# Mutating a nanobody against a DUF2922 family protein

The target is a DUF2922 family protein from Eubacterium.

Target sequence: METITTKTLELEFNLTNGDRYTLSLPDYLADLTQEQIETAAAIIVAKKLFVPDGVNLDSLFGFQYVDKIVRKTEV

Starting nanobody, numbered sequentially along the chain: DVQLVESGGGLVQPGGSLRLSCVASGFNYLVILDGWVRQAPGKGLEWVSYIEINGNIKYADSVEGRFAISRDNAKNTLYLQMNRLKPEDTAVYYCAKEYIDLGGPPGELRFIAGQGTQVTVSS

Predicted complex (target, then binder):
């Protein structure tokens, strides 16, 4: 049996059109503080560093760490 | 501060392969763009390939199908596998990052490139 763990930081943004978009980041820095995440998100929004499908980001709605555990058995 | 160290360049015959590596060091940053640029003799800088913040990968038309970019986040290392090399691929190759520096308030958007590694494709 093989166990695979994937760690992701998800940033949820409000879009200017009222929709939400989730940006999934591999967890490069497991110890990011909420202040650091909010600062990064504010820069991403202000500088328009990422424009999903041509719609601007408006603000950060929230964020979450997502751990995915896969227990794999080959037969 | 973020530091980048490239390796893997050299002299290779046409049709050959090389694998470039870029080891990054530093903490408290978030990568926006992670990639490779090159500068051929007497030419300007040209994007070769990059990974966007959402994981999307882009290639220059001239290298698509021959080069493969990848990243190992556990080793903080960016790779460029270069296959079927041509004389026109001769250049200094730089790894480059656009990133948000979170090492102190306020956060700051920065760009950095390494010192470069020479790739020469010649018979």
């Amino acid at each position: 049996m093989e166990t695979i763990t994937t760690k992701t930081l998800e940033l949820e943004f409000n879009l200017t059109n009222g929709d939400r978009y989730t940006l999934s980041l591999p967890d490069y820095l497991a110890d990011l503080t909420q202040e650091q995440i909010e600062t990064a998100a504010a820069i991403i929004v202000a500088k328009k560093l990422f424009v999903p499908d041509g719609v601007n980001l408006d603000s950060l709605f929230g964020f979450q760490y997502v751990d995915k555990i896969v227990r794999k058995t080959e037969v | 501060d973020v530091q980048l160290v490239e390796s893997g360049g050299g002299l290779v015959q046409p049709g050959g392969s090389l694998r470039l590596s870029c080891v990054a060091s530093g903490f408290n940053y978030l990568v926006i763009l992670d990639g490779w640029v090159r500068q051929a003799p007497g030419k300007g800088l040209e994007w070769v390939s990059y990974i966007e913040i959402n994981g999307n990968i882009k290639y220059a038309d001239s290298v698509e199908g021959r080069f493969a970019i990848s990243r190992d986040n556990a080793k903080n290392t960016l790779y460029l596998q270069m296959n079927r090399l041509k004389p026109e691929d001769t250049a200094v190759y730089y790894c480059a990052k656009e990133y948000i520096d979170l090492g102190g308030p306020p956060g700051e958007l920065r760009f950095i490139a390494g010192q470069g590694t020479q790739v020469t494709v010649s018979s």

All structures here are computer models, and the effects on binding are predicted from them, not measured.

## L102V/G107N/E108M

Binder L102 rests against target helix residues Q36, T39 and A40, and its backbone hydrogen-bonds to Q36. Binder G107 grazes target T39 and I43, while E108 grazes I43. How does mutating all three compare with the start, our first incumbent?

Prediction: The variant binds worse. It cannot be placed reliably on the target, and no single mutation can be blamed.

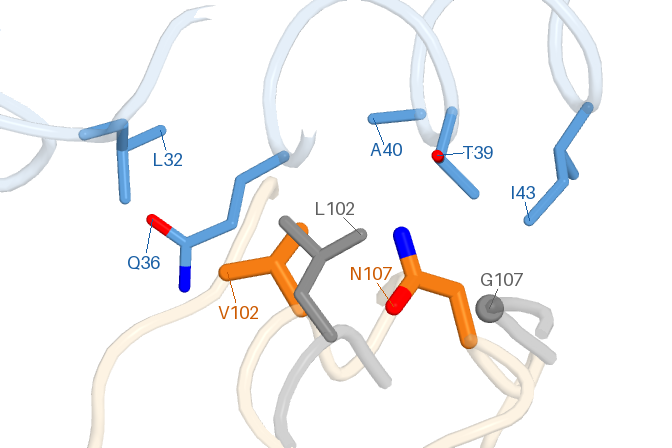
L102V and G107N near target Q36, T39, A40 and I43, with old side chains gray, new ones orange and target residues blue. In every panel, a dashed line is a polar contact in that particular model; the text counts only contacts that most of the models share.

## N28S/I53H

Binder N28 brushes target Q36, and binder I53 sits against target L23, L25 and F50. What do serine and histidine do here?

Prediction: Binding is far worse, with no dependable pose. Polar histidine may suit this hydrophobic patch poorly, though N28S could contribute.

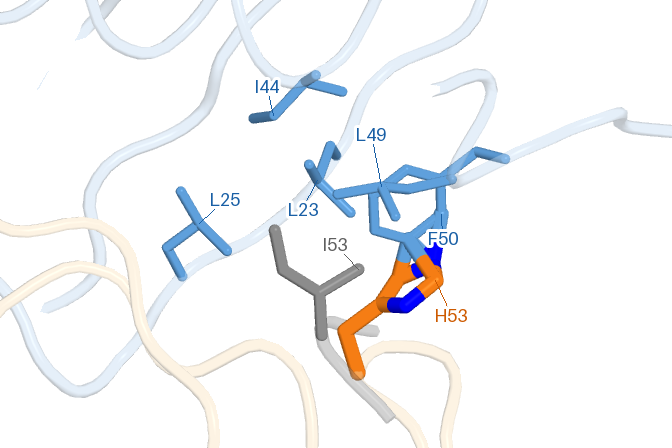
I53H among target L23, L25, I44, L49 and F50.

## Y29N

Binder Y29 makes light contact with L29 in a target loop. What happens when asparagine replaces it?

Prediction: This mutation alone makes the nanobody bind far worse and leaves its position uncertain. The aromatic ring may matter more than its slight contact suggests, perhaps by shaping the binder's loop.

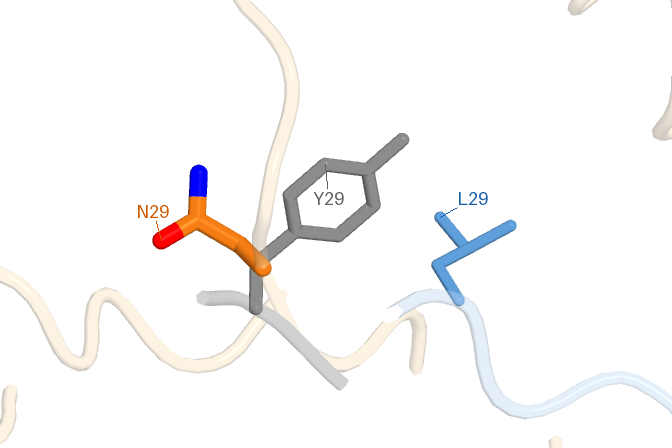
Y29N beside target L29.

## I53T/N54W

Binder I53 and N54 both lean on target F50, and I53 also meets target L23 and L25. How do threonine and tryptophan fare?

Prediction: The pair binds far worse, and no clear arrangement emerges. Threonine offers less hydrophobic surface and tryptophan may crowd the site, but their effects cannot be separated.

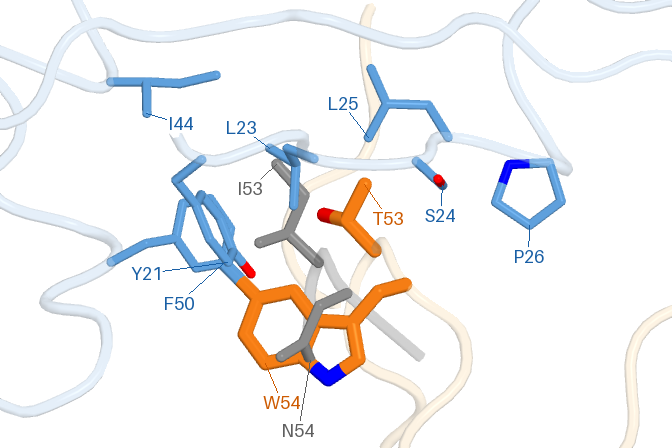
I53T and N54W near target Y21, L23, L25 and F50.

## N54L/K58Y/L109P

Binder N54 contacts target F50, binder L109 contacts target L49, and binder K58 has no lasting target partner. What follows from mutating them together?

Prediction: Worse binding follows, and the new contacts are unresolved. One possibility is that proline bends the binder's loop and gives up a leucine-to-leucine contact.

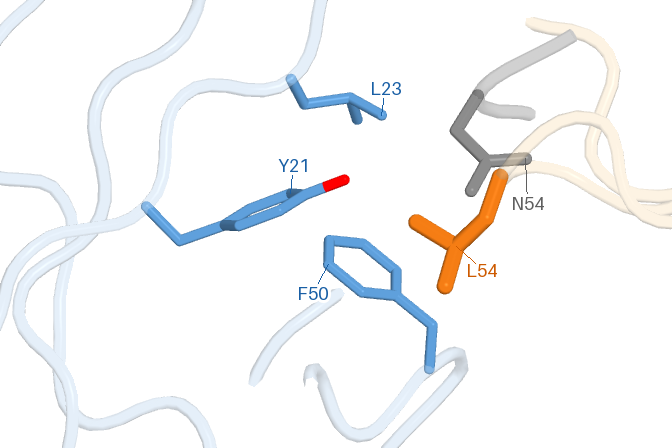
N54L near target Y21, L23 and F50.

## L102Y/G107D/L109F

Binder L102 lies on target Q36, T39 and A40, G107 skims the same helix, and binder L109 meets target L49. What is the effect of two aromatic rings and a negative charge?

Prediction: The variant binds far worse and finds no settled pose. The rings may be too bulky, or aspartate may sit poorly near hydrophobic target I43.

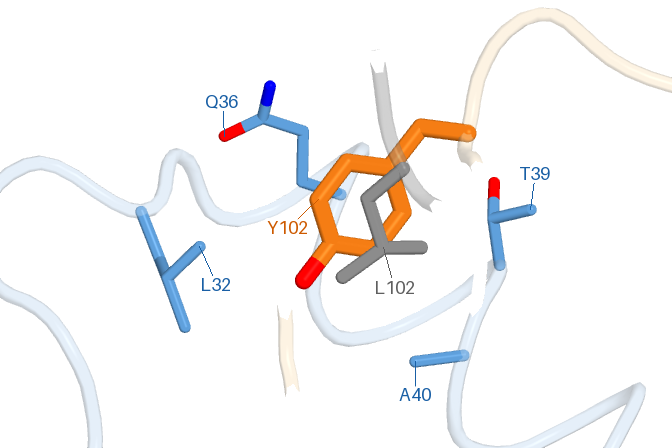
L102Y with target L32, Q36, T39 and A40.

## L102T

Only binder L102, which touches target Q36, T39 and A40, changes here. How does threonine compare with leucine?

Prediction: With threonine the nanobody binds worse, and its placement is unclear. Threonine could still make a backbone hydrogen bond, so the loss probably reflects leucine's reach and nonpolar shape.

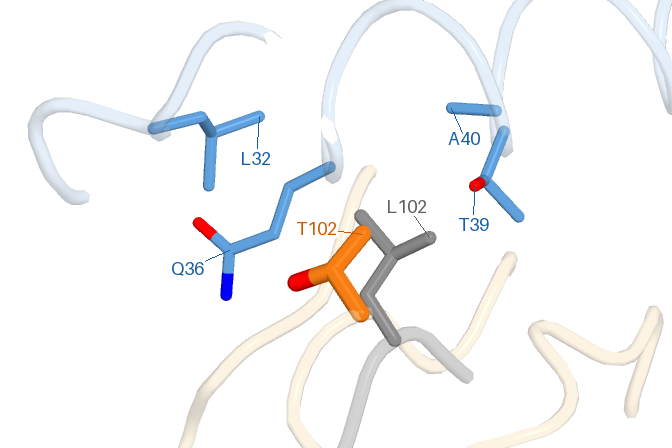
L102T with target L32, Q36, T39 and A40.

## V31A/N56K

Neither V31 nor N56 of the binder touches the target consistently. What comes of shrinking one and giving the other a positive charge?

Prediction: This variant binds better and becomes the incumbent, so both mutations carry forward. Neither new residue holds a target contact, leaving the gain unexplained.

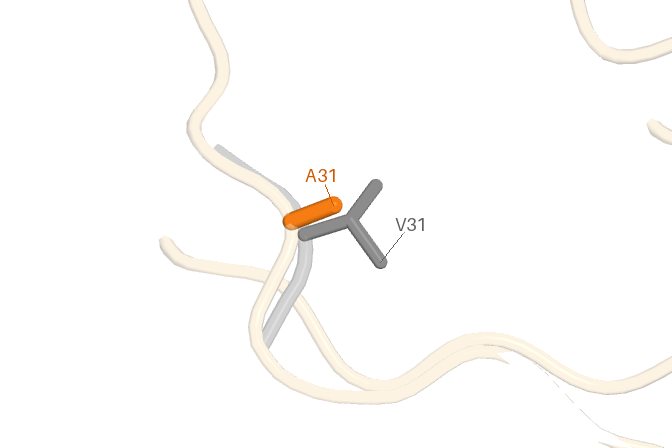
V31A, with no target residue close enough to draw.

## I53L/L102Q/P106N

In the incumbent, I53 meets target L23, L25 and F50, while L102 meets target L32, Q36, T39 and A40. Binder P106 grazes target T39 and I43. How does this combination compare?

Prediction: It binds far worse, without a trustworthy pose. Polar glutamine may be a poor substitute at 102, although altered branching at 53 or the lost proline could also matter.

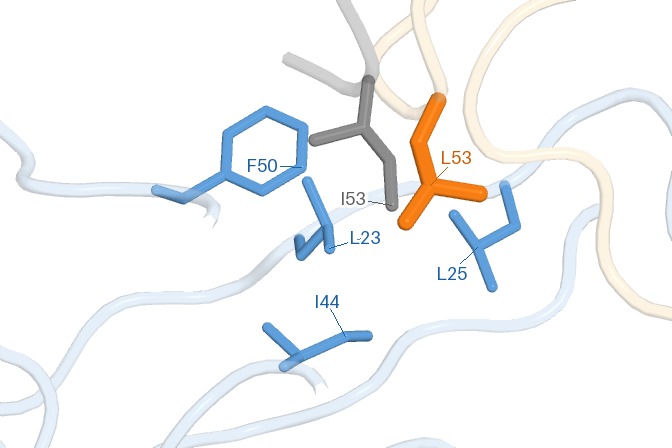
I53L among target L23, L25, I44 and F50.

## A31L/I32V/G103S

Binder I32 rests on target I44 and L49, whereas binder A31 and G103 lack steady target contacts. What if position 32 shrinks and the other two grow?

Prediction: Binding is better, and all three mutations join the incumbent. V32 keeps only target L49, L31 brushes target D27, and S103 has no regular partner. Elsewhere, binder I53 gains target I44, and binder N73 trades packing against target P26 for hydrogen bonds to the P26 backbone and to D27. Binder N28 loses its hydrogen bond to target Q36. A small shift in seating may explain the gain, which no one mutation can claim.

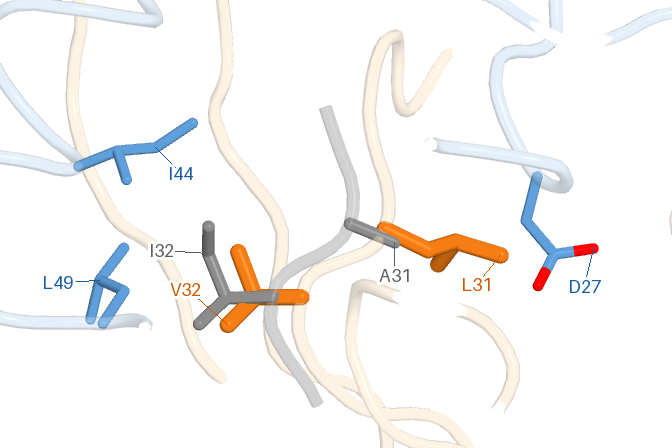
I32V and A31L near target D27, I44 and L49.

## F27M

Binder F27 just reaches target loop residues L29 and A30. What does methionine do in its place?

Prediction: The nanobody binds better, making this the new incumbent. M27 now settles against target A30, probably because a flexible nonpolar chain fits there more closely than a rigid ring.

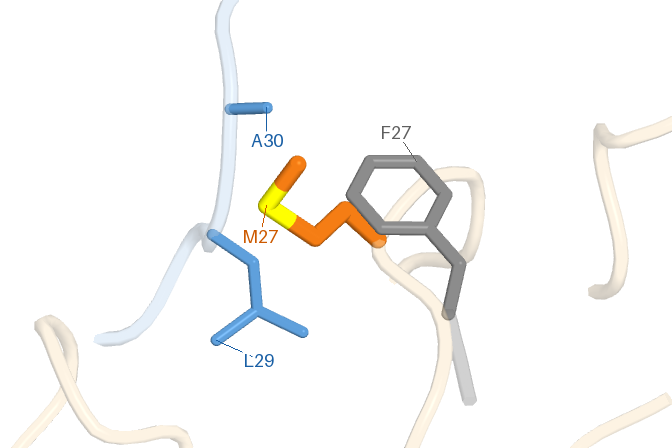
F27M beside target L29 and A30.

## G107P

Binder G107 skims T39 and I43 on the target helix. What happens when proline replaces this flexible residue?

Prediction: Far worse binding results, although P107 presses on target T39. Binder L30, I53 and N73 gain packing with target L29, L23 and P26, respectively. However, binder M27 loses target A30, I53 loses target L25, and N73 loses its hydrogen bond to the P26 backbone. Proline's restricted backbone may shift the whole nanobody, outweighing the added contacts.

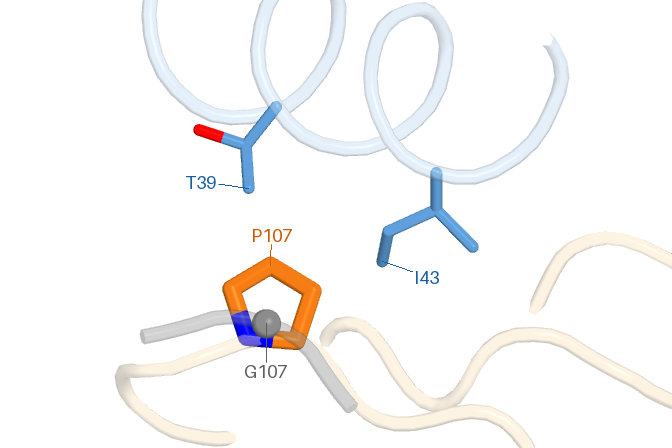
G107P beside target T39 and I43.

## L30G/G55H

Binder L30 lies against target strand residue L25, and binder G55 brushes target P26 and D27. What if one loses its side chain and the other gains one?

Prediction: The variant binds far worse and cannot be positioned with confidence. Lost hydrophobic contact at 30 and crowding at 55 are both plausible causes.

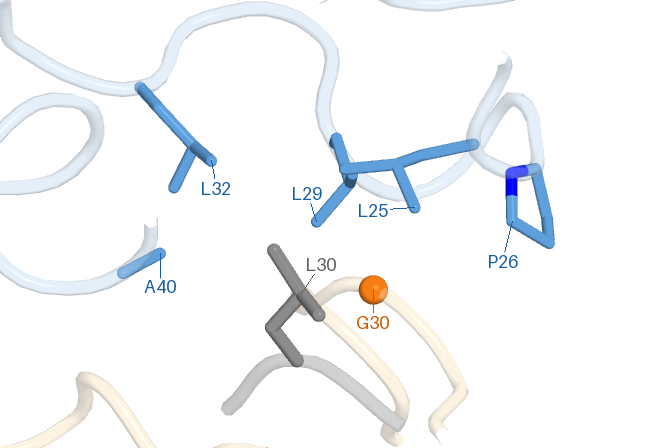
L30G near target L25, P26, L29, L32 and A40.

## Y29A/L102N/L109F

The incumbent's Y29 rests on target L29, its L102 on target L32, Q36, T39 and A40, and its L109 on target K47 and L49. How does replacing all three turn out?

Prediction: Binding is far worse, and the new contacts are unknown. This agrees with the single mutations at 29 and 102, which suggest that smaller replacements give up useful packing.

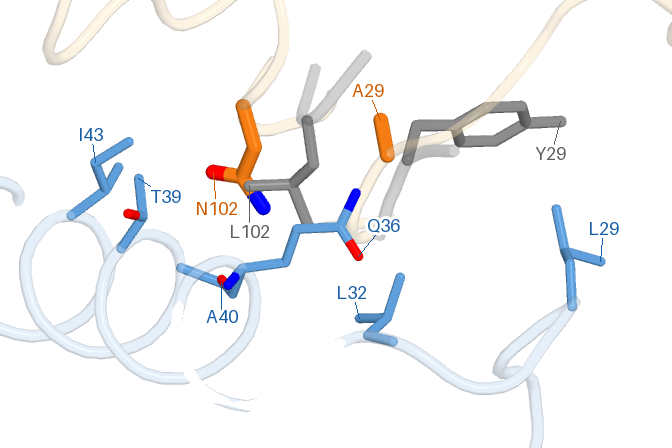
L102N and Y29A, laid onto the earlier design's pose, near target L29, L32, Q36, T39 and A40.

## N54Y/L102F

Binder N54 touches target F50, while binder L102 sits by target L32, Q36, T39 and A40. What do aromatic rings do at these sites?

Prediction: Together they make binding far worse, with no well-defined pose. Phenylalanine is hydrophobic, so shape may also count at 102, though N54Y could be responsible.

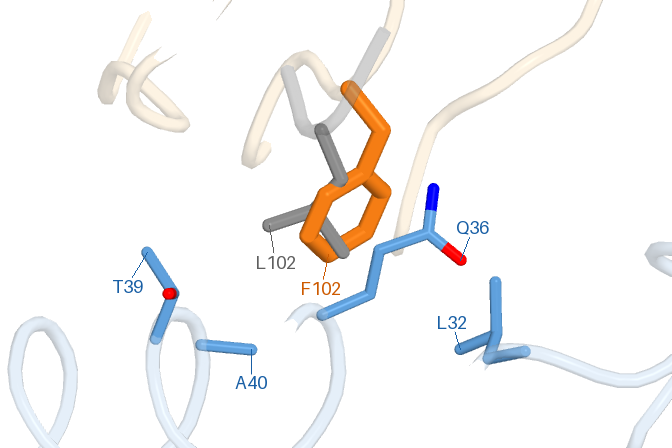
L102F with target L32, Q36, T39 and A40.

## M27L/G55F

Binder M27 contacts target A30, and binder G55 lightly touches target P26 and D27. How do leucine and phenylalanine compare?

Prediction: This variant binds far worse. F55 lies on target P26, but L27 has no stable target contact. Binder I53 slides from target L25 to L23, binder N54 leaves target F50, and binder N73 loses its hydrogen bond to target D27. The ring may displace the binder's loop, or leucine may lack methionine's reach.

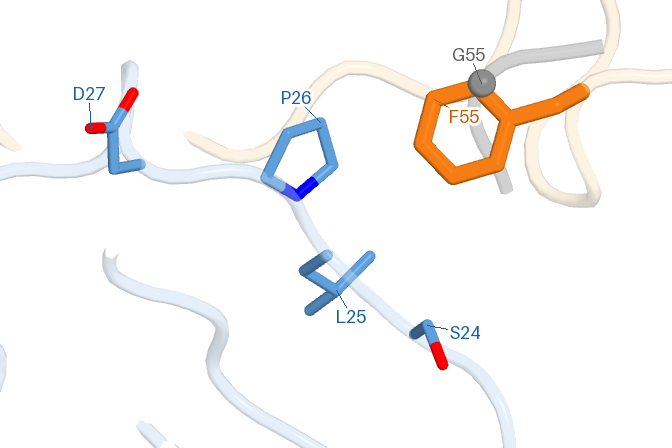
G55F near target S24, L25, P26 and D27.

## F27M/V31L/I32V/N56K/G103S

The last incumbent carries these mutations and is the best design overall. It is predicted to bind far better than the start, with moderate confidence in the modelled interface.

Final sequence: DVQLVESGGGLVQPGGSLRLSCVASGMNYLLVLDGWVRQAPGKGLEWVSYIEINGKIKYADSVEGRFAISRDNAKNTLYLQMNRLKPEDTAVYYCAKEYIDLSGPPGELRFIAGQGTQVTVSS

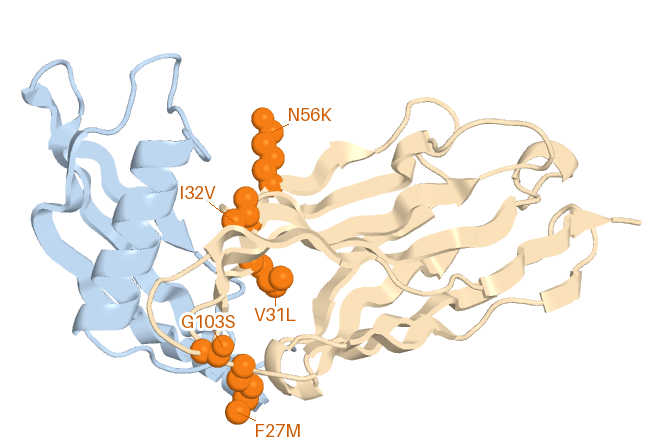
The final complex, with the target pale blue, the binder pale orange and side chains that differ from the start as orange spheres.

## What this target wants from a binder

The predictions favor mostly hydrophobic contacts from medium-sized side chains. Binder I100 (never mutated) and L102 cover the target helix around A40. Binder L30, V32, I53 and L109 together cover target L25, I44, K47, L49 and F50, with binder N54 also against F50. Along the target loop, the models favor binder tyrosine at 29 against L29 and methionine at 27 against A30, each supported by a single mutation. Binder R71 forms a salt bridge with target D27, and binder N73 hydrogen-bonds to P26 and D27, though neither position is tested.

The predictions also favor keeping leucine at binder position 102 and glycine at 107. The clearest mutations to avoid are Y29N, L102T and G107P. Replacing binder L30, I53, N54, G55 or L109 also looks unfavorable, but that evidence comes only from combined mutations.